Researcher: The target is O-spanin from an unclassified Autographiviridae phage, possibly just one domain of it: MLFPTMLLTSCGIGIPGELLKDCAVPYLKDGPVVNQDIIDLAIEREFALKSCNVDKKALREFVKKHPKLREK

The starting binder is a nanobody, numbered sequentially along its chain: QVQLQESGGGLVQAGGSLKLSCTASGLTSSIRTMGWFRQIARKKREFVASIRVIYGLTNYLDSVKGRFIISRDDAKNTLYLQMNSLKPEDTAVYYCAAMAYDSATLDGGYSTYWGQGTQVTVSS

Backbone model:
Amino acid sequence: MLFPTMLLTSCGIGIPGELLKDCAVPYLKDGPVVNQDIIDLAIEREFALKSCNVDKKALREFVKKHPKLREK
Amino acid sequence: QVQLQESGGGLVQAGGSLKLSCTASGLTSSIRTMGWFRQIARKKREFVASIRVIYGLTNYLDSVKGRFIISRDDAKNTLYLQMNSLKPEDTAVYYCAAMAYDSATLDGGYSTYWGQGTQVTVSS
């Protein structure tokens, strides 16, 4: 069986490193907090999540194109 | 630090088109994602579209898919929103947003920067 050997020789498969970075997490600034700061943070966290989820979508497409990486 | 300036808003008839621009300056190489939000009167600011700088991956609010096209000119550091088939419910102040690395932050180095907004009014 040459399958393990072929896996070793498939070294050209690189996961895009930028897609593997942690999601951005904005936080409240130090000091007094007013309600608008909390509303702004919620919007900024939505933006960060959408940016991170688009990276996960790209990773799912990458996995589909590389059958040996498929979850199932 | 990133500074953003929007332009291109105005009054347009329903079914018409507008193209918004947003020019970024400052530490623009640190920008990870740019996007557009809008604020309809008396409602919270809502996400419209975003583009991932490095790979050009896009995301859209469902109600604007197929009508709005986000794009970016890397050489000019300018974000665009082409708005077609405009409806009265698209009337809002549109804000440019950029999510960028800020090496001075403690918790992962990201900050969100906003423009001042540009008014889009769609008459019926």
């Amino acid at each position: 069986m040459l399958f393990p050997t072929m896996l070793l020789t498939s070294c050209g498969i690189g996961i895009p490193g930028e897609l593997l970075k942690d999601c951005a997490v904005p936080y409240l600034k130090d000091g007094p907090v007013v309600n608008q700061d909390i509303i702004d943070l919620a919007i900024e966290r939505e933006f960060a999540l959408k940016s991170c989820n688009v990276d996960k979508k790209a990773l799912r497409e990458f996995v589909k194109k590389h059958p040996k990486l498929r979850e199932k | 630090q990133v500074q953003l300036q929007e332009s291109g808003g105005g009054l347009v008839q329903a079914g018409g088109s507008l193209k918004l621009s947003c020019t970024a300056s400052g530490l623009t190489s640190s920008i990870r994602t740019m996007g557009w939000f809008r604020q309809i009167a008396r409602k919270k600011r809502e996400f419209v579209a975003s583009i991932r700088v490095i790979y050009g991956l896009t995301n859209y609010l469902d109600s604007v898919k197929g009508r709005f096209i986000i794009s970016r000119d890397d050489a000019k550091n300018t974000l665009y929103l082409q708005m077609n088939s405009l409806k009265p419910e698209d009337t809002a102040v549109y804000y440019c947003a950029a999510m960028a690395y800020d090496s001075a932050t403690l918790d992962g180095g990201y900050s969100t920067y906003w423009g001042q907004g540009t008014q889009v009014t769609v008459s019926s």

Where does it sit?

Modeller: On a largely helical surface. Binder F37, A97, M99 and T112 gather around target F47, while binder R52 in CDR2 forms salt bridges with target E18 and D55. These structures and outcomes are all predictions, with no experimental affinity data behind them. Each candidate is compared with the parent, the best design so far.

Researcher: Binder Y55 in CDR2 touches target P16, E18 and L19, and M99 in CDR3 touches target A24, F47 and A48. Are Y55→L and M99→L together expected to enhance or reduce affinity?

Modeller: They are expected to enhance it, and this becomes the parent. L55 keeps target E18 and L19, and L99 keeps all of methionine's partners. Leucine may fill these spots with less flexibility than methionine and less bulk than tyrosine, but the credit can't be divided.

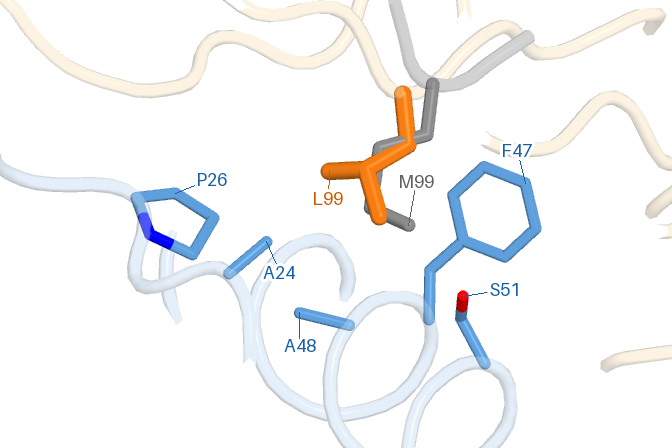
M99→L beside target A24, F47 and A48, with the old side chain gray, the new one orange and target residues blue. Each close-up shows one of several predicted models, with close polar atoms joined by dashes; the description keeps to bonds found in a majority of the models.

Researcher: Besides its salt bridges, binder R52 now touches target V54 and hydrogen-bonds to the E18 backbone. D107 in CDR3 grazes target Y27. Does R52→Y with D107→N outperform the parent?

Modeller: No, it is predicted to underperform badly. No reliable pose emerges. Losing the positive charge between two target acids is the likelier cause, though both residues change.

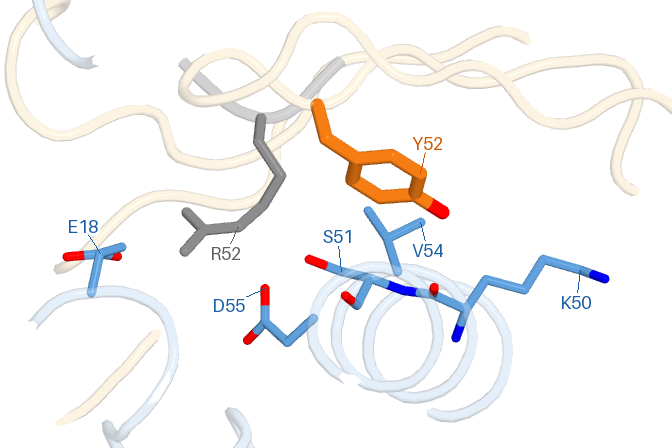
R52→Y near target E18, V54 and D55.

Researcher: Binder R32 in CDR1 hydrogen-bonds to the target D22 backbone, and T112 in CDR3 rests against target E44 and F47. Do R32→H and T112→Y damage the interface?

Modeller: Yes, predicted binding suffers greatly. H32 bonds to target S51, and Y112 touches target P26, E44 and A48 but not F47. Binder L99 loses target A48, so the tyrosine may be crowding its neighbour.

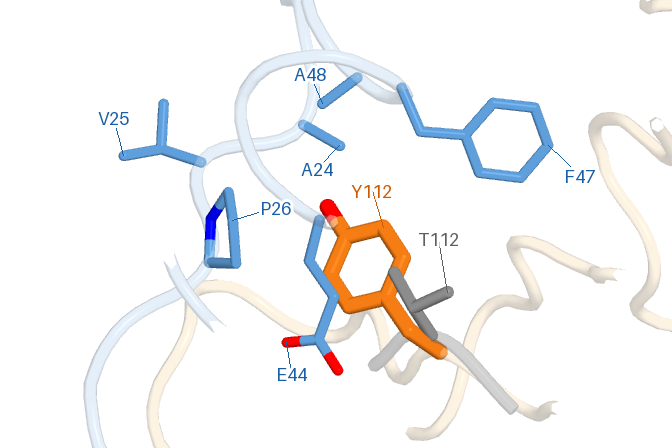
T112→Y among target P26, E44, F47 and A48.

Researcher: Binder L99 sits against target A24, F47 and A48. Would L99→F be a step backward?

Modeller: Yes, a large one in the predictions. The ring adds target P26, but binder R32 and R52 lose their hydrogen bonds to the target backbone. It probably overfills the space and shifts the binder.

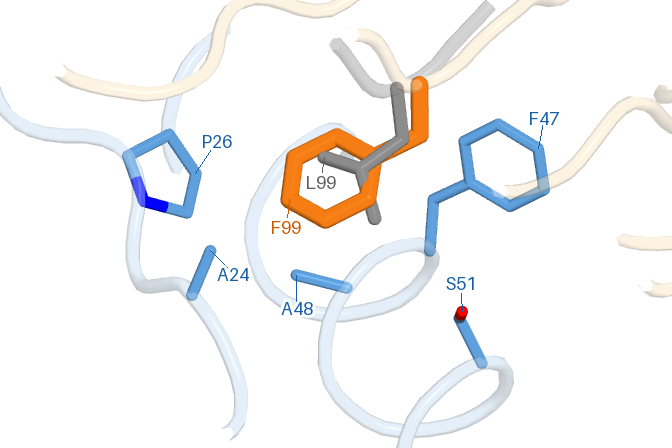
L99→F among target A24, P26, F47 and A48.

Researcher: Take R32→S and L55→G, where the binder holds the target's D22 backbone and its E18 and L19, respectively. Is affinity expected to rise or fall?

Modeller: It is expected to fall sharply. Neither replacement keeps a steady contact, and binder R52 loses its bond to the target E18 backbone. Both are probably too short to reach.

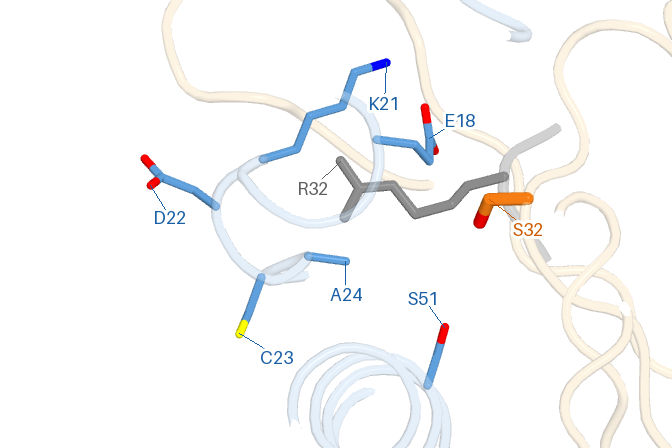
R32→S near target D22 and S51.

Researcher: Binder R52 bridges target E18 and D55. Does R52→K alone beat the parent?

Modeller: No, predicted performance is on par, so arginine stays. K52 keeps the D55 salt bridge and hydrogen-bonds to target S51, while binder R32 picks up both acids. This patch seems to need positive charge but to allow different arrangements of it.

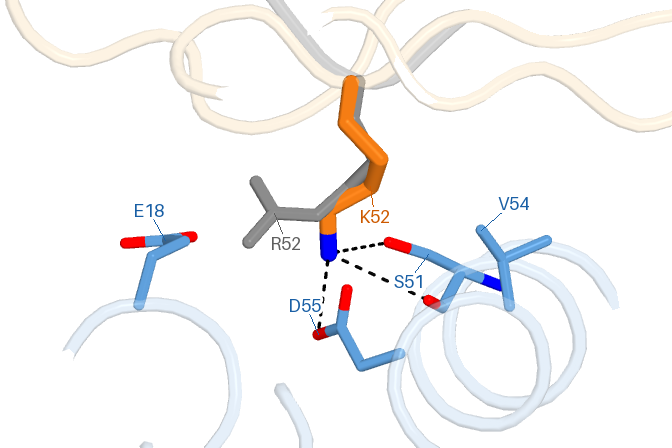
R52→K near target E18, S51 and D55.

Researcher: Do R52→H, at those same acids, and T112→K, against target E44 and F47, harm the interface?

Modeller: Yes, binding likely suffers severely. The prediction finds no dependable pose. Histidine is short and mostly uncharged, and lysine puts a charge beside an aromatic ring, so either could be responsible.

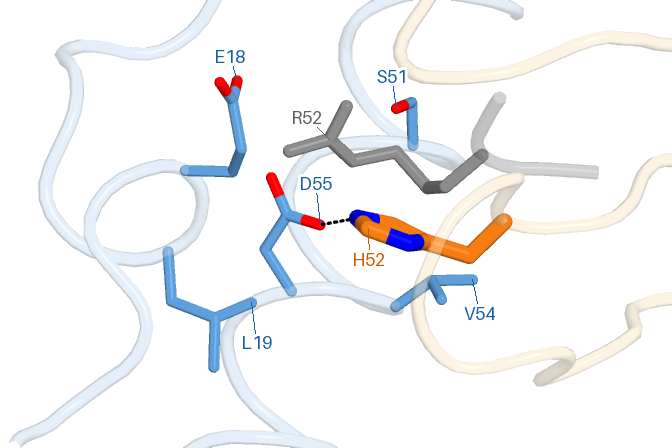
R52→H near target E18 and D55.

Researcher: Binder L55 touches target E18 and L19, and L99 touches target A24, F47 and A48. Would L55→Y with L99→Q set the binder back?

Modeller: Yes, modelled binding worsens. Y55 keeps both contacts. Q99 bonds to the target E44 backbone but loses A24. A polar amide may suit this greasy spot poorly, although the returning tyrosine could contribute.

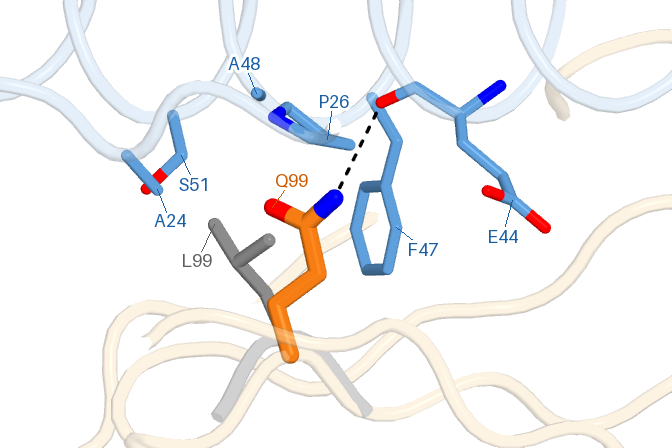
L99→Q near target A24, E44, F47 and A48.

Researcher: Binder I54 in CDR2 leans on target E18. Should I54→K strengthen or weaken binding?

Modeller: It is expected to do neither. K54 forms a salt bridge with E18 but also approaches target K21, so attraction and repulsion may cancel.

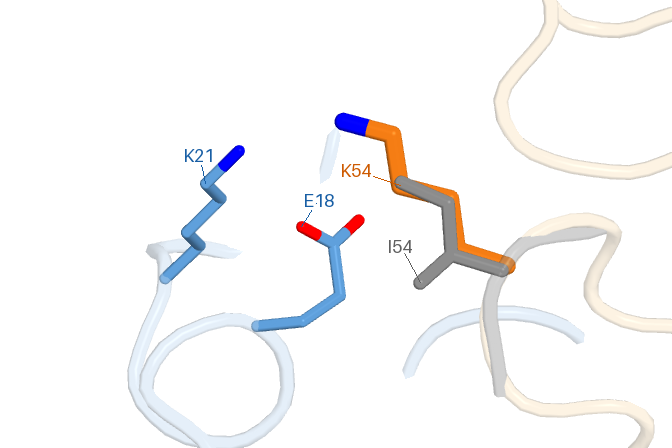
I54→K beside target E18 and K21.

Researcher: Binder L106 in CDR3 has no lasting target contact. Does L106→D outperform the parent?

Modeller: No, the two are predicted to be level. Aspartate makes no steady contact either, which probably explains why the added charge matters so little.

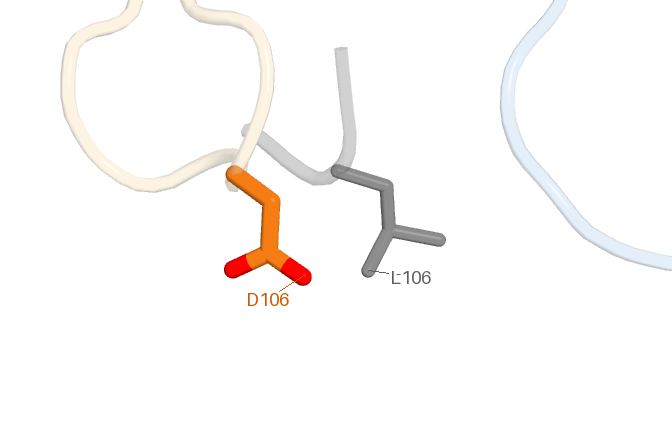
L106→D, with the old binder laid onto the new pose and no target residue close enough to draw.

Researcher: Binder T33 in CDR1 touches target F47 and hydrogen-bonds to S51, while L57 in CDR2 covers target V54 and A58. Are T33→A and L57→K damaging?

Modeller: Yes, heavily so in the predictions. A33 loses the hydrogen bond and only brushes its partners. K57 keeps its contacts and adds a salt bridge to target E61, but binder R52 and L55 lose some hold on target E18. The new bridge apparently can't offset those losses.

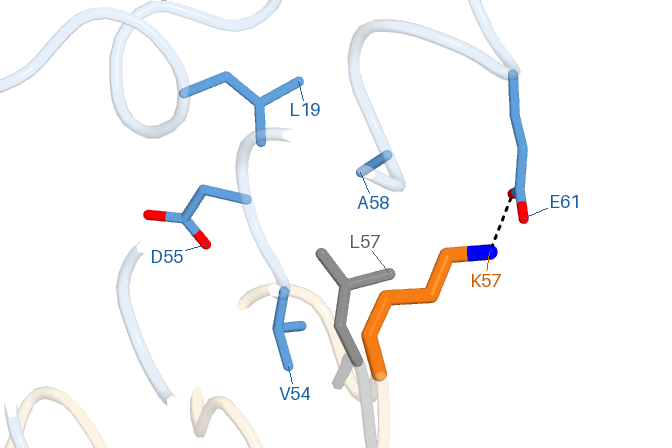
L57→K near target V54, A58 and E61.

Researcher: Binder A98 in CDR3 only skims target F47. Would A98→D be a step backward?

Modeller: Yes, predicted binding worsens. D98 still skims F47, but binder R32 loses its bond to target D22, and R52 its salt bridge to target E18. The acid may disturb the loop or those arginines indirectly.

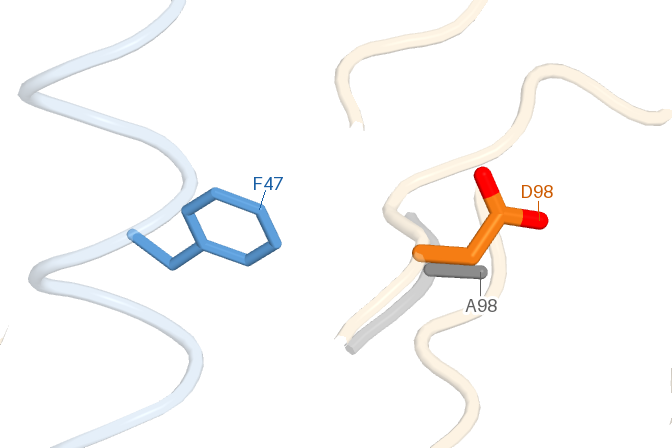
A98→D near target F47.

Researcher: Binder Y110 in CDR3 lies against target A24. Is Y110→G expected to enhance or reduce affinity?

Modeller: To enhance it, giving a new parent. G110 makes a backbone-to-backbone hydrogen bond with target V25, and binder R32 moves from target D22 to S51 and D55. Removing the ring likely lets the loop come close enough to pair backbones.

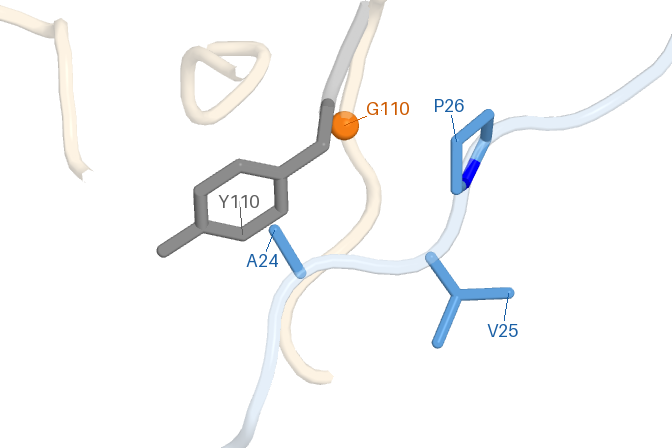
Y110→G beside target A24, V25 and P26.

Researcher: Binder A97 in CDR3 touches target F47. Does A97→F do better than this parent?

Modeller: No, it is modelled as on par and isn't kept. F97 adds target E44, while other contacts are both gained and lost. There seems to be room for a ring, but no net benefit.

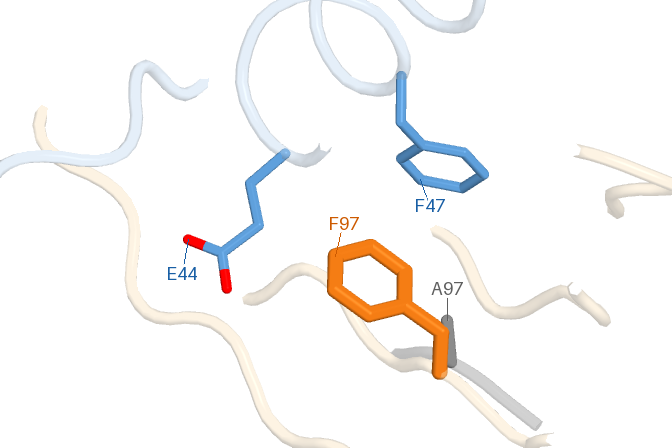
A97→F beside target E44 and F47.

Researcher: Binder R52 still bridges target E18 and D55, and L55 touches target E18 and L19. Do R52→A and L55→Y hurt the interface?

Modeller: Yes, predicted binding drops steeply. A52 just grazes target V54, Y55 sits against target P16, L19 and A58, and binder G110 loses its backbone bond. Tyrosine was compatible with the starting pose, so the missing arginine is the stronger suspect.

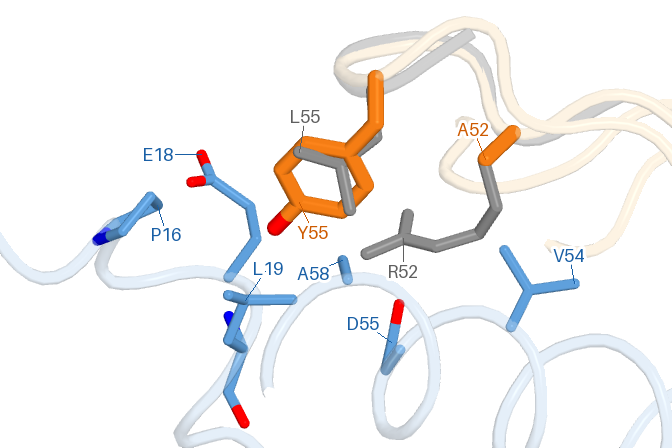
L55→Y and R52→A near target E18, L19 and D55, with the old binder laid onto the new pose.

Researcher: Would L55→K, at target E18 and L19, with L57→Y, over target V54 and A58, be a setback?

Modeller: Yes, a major predicted one. Y57 keeps its partners, but K55 only brushes target P16, and binder R32 lets go of target S51 and D55. Lysine gains no salt bridge despite the nearby acid, so lost nonpolar packing is a plausible cause.

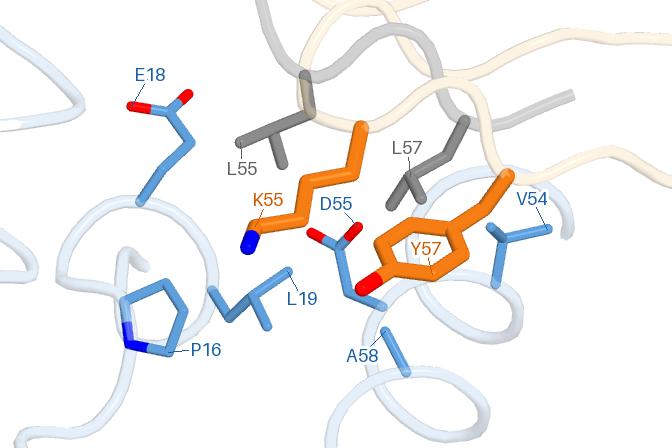
L57→Y and L55→K near target P16, L19, V54 and A58.

Researcher: Binder Y101 in CDR3 touches target A24 and hydrogen-bonds to the D22 backbone. Is Y101→W, with L55→V at target E18 and L19, expected to raise or lower affinity?

Modeller: To lower it. W101 keeps A24 but loses the hydrogen bond, and the shorter V55 misses L19. Binder R32 also leaves target S51 and D55 for E18, close to the like charge of K21. Any of these could contribute.

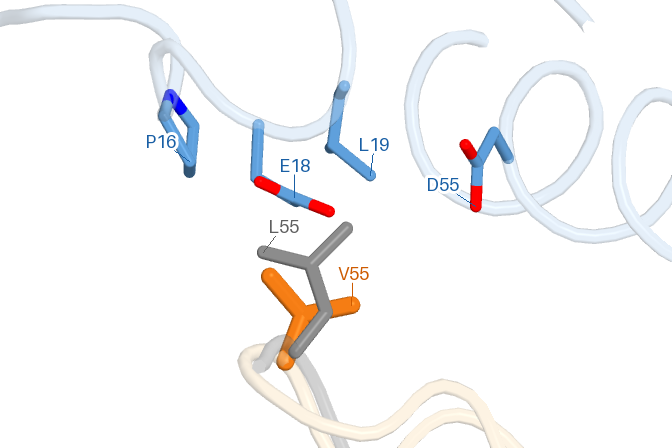
L55→V near target E18 and L19.

Researcher: In the parent, binder R32 engages target C23, S51 and D55, and A98 skims target F47. Does R32→Q with A98→V come out ahead?

Modeller: No, predicted performance is about equal, so the parent stays. Q32 hydrogen-bonds to target S51 and the A24 backbone, and V98 remains marginal. Hydrogen bonding may be able to stand in for charge at position 32.

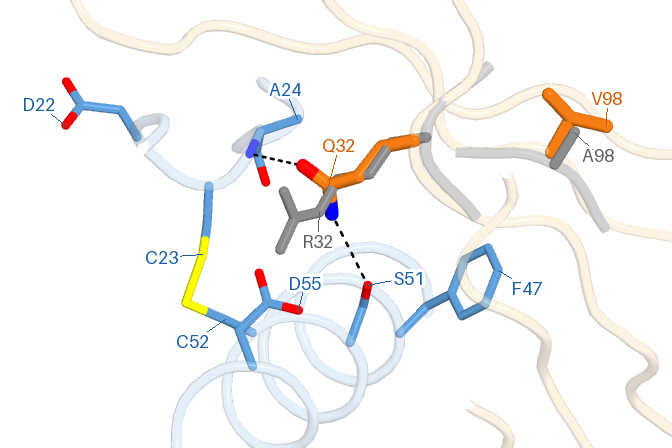
R32→Q and A98→V near target A24, F47, S51 and D55.

Researcher: Binder G109 in CDR3 grazes target V25, and T112 rests against target E44 and F47. Do G109→R and T112→V damage the interface?

Modeller: No, predicted binding benefits, and both are kept. R109 lies against target Y27, and V112 retains threonine's contacts. Arginine often pairs well with aromatic rings, and valine offers threonine's shape without the hydroxyl, but neither mutation is isolated.

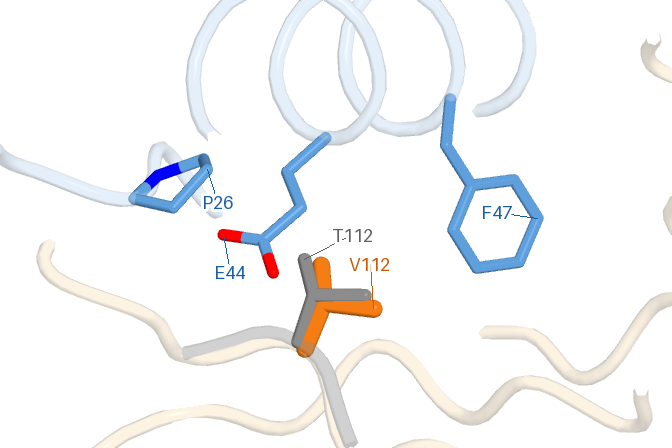
T112→V beside target E44 and F47.

Researcher: Which design is best overall?

Modeller: That one, carrying Y55→L, M99→L, G109→R, Y110→G and T112→V. It has a confidently modelled interface and is predicted to bind far better than the start: QVQLQESGGGLVQAGGSLKLSCTASGLTSSIRTMGWFRQIARKKREFVASIRVILGLTNYLDSVKGRFIISRDDAKNTLYLQMNSLKPEDTAVYYCAALAYDSATLDGRGSVYWGQGTQVTVSS

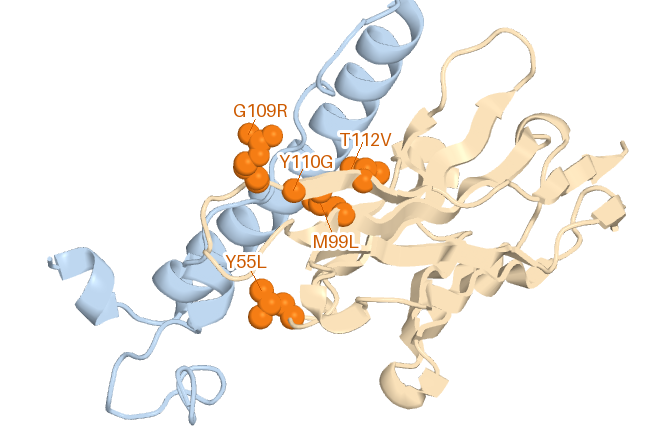
The final complex, with the target pale blue, the binder pale orange and side chains that differ from the start as orange spheres.

Researcher: What does this target want from a binder?

Modeller: The predictions favor a snug nonpolar surround for target F47, with leucine at binder 99 and a compact residue such as valine at 112, supported by F37 and A97. They favor arginine or lysine at binder 52, facing the target's E18 and D55 patch, and hydrogen bonds to target S51 from T33 and from arginine or glutamine at 32. Leucines at binder 55 and 57 suit target L19, V54 and A58. In CDR3, glycine at 110 allows backbone pairing with target V25, flanked by Y101 and R109.

They disfavor a ring at binder 99 and an acid at 98. On the weaker evidence of paired mutations, avoid an uncharged residue at 52, a polar one at 99, long or bulky ones at 112, and shortening or charging 55. An extra salt bridge at the rim brings no predicted gain in these candidates.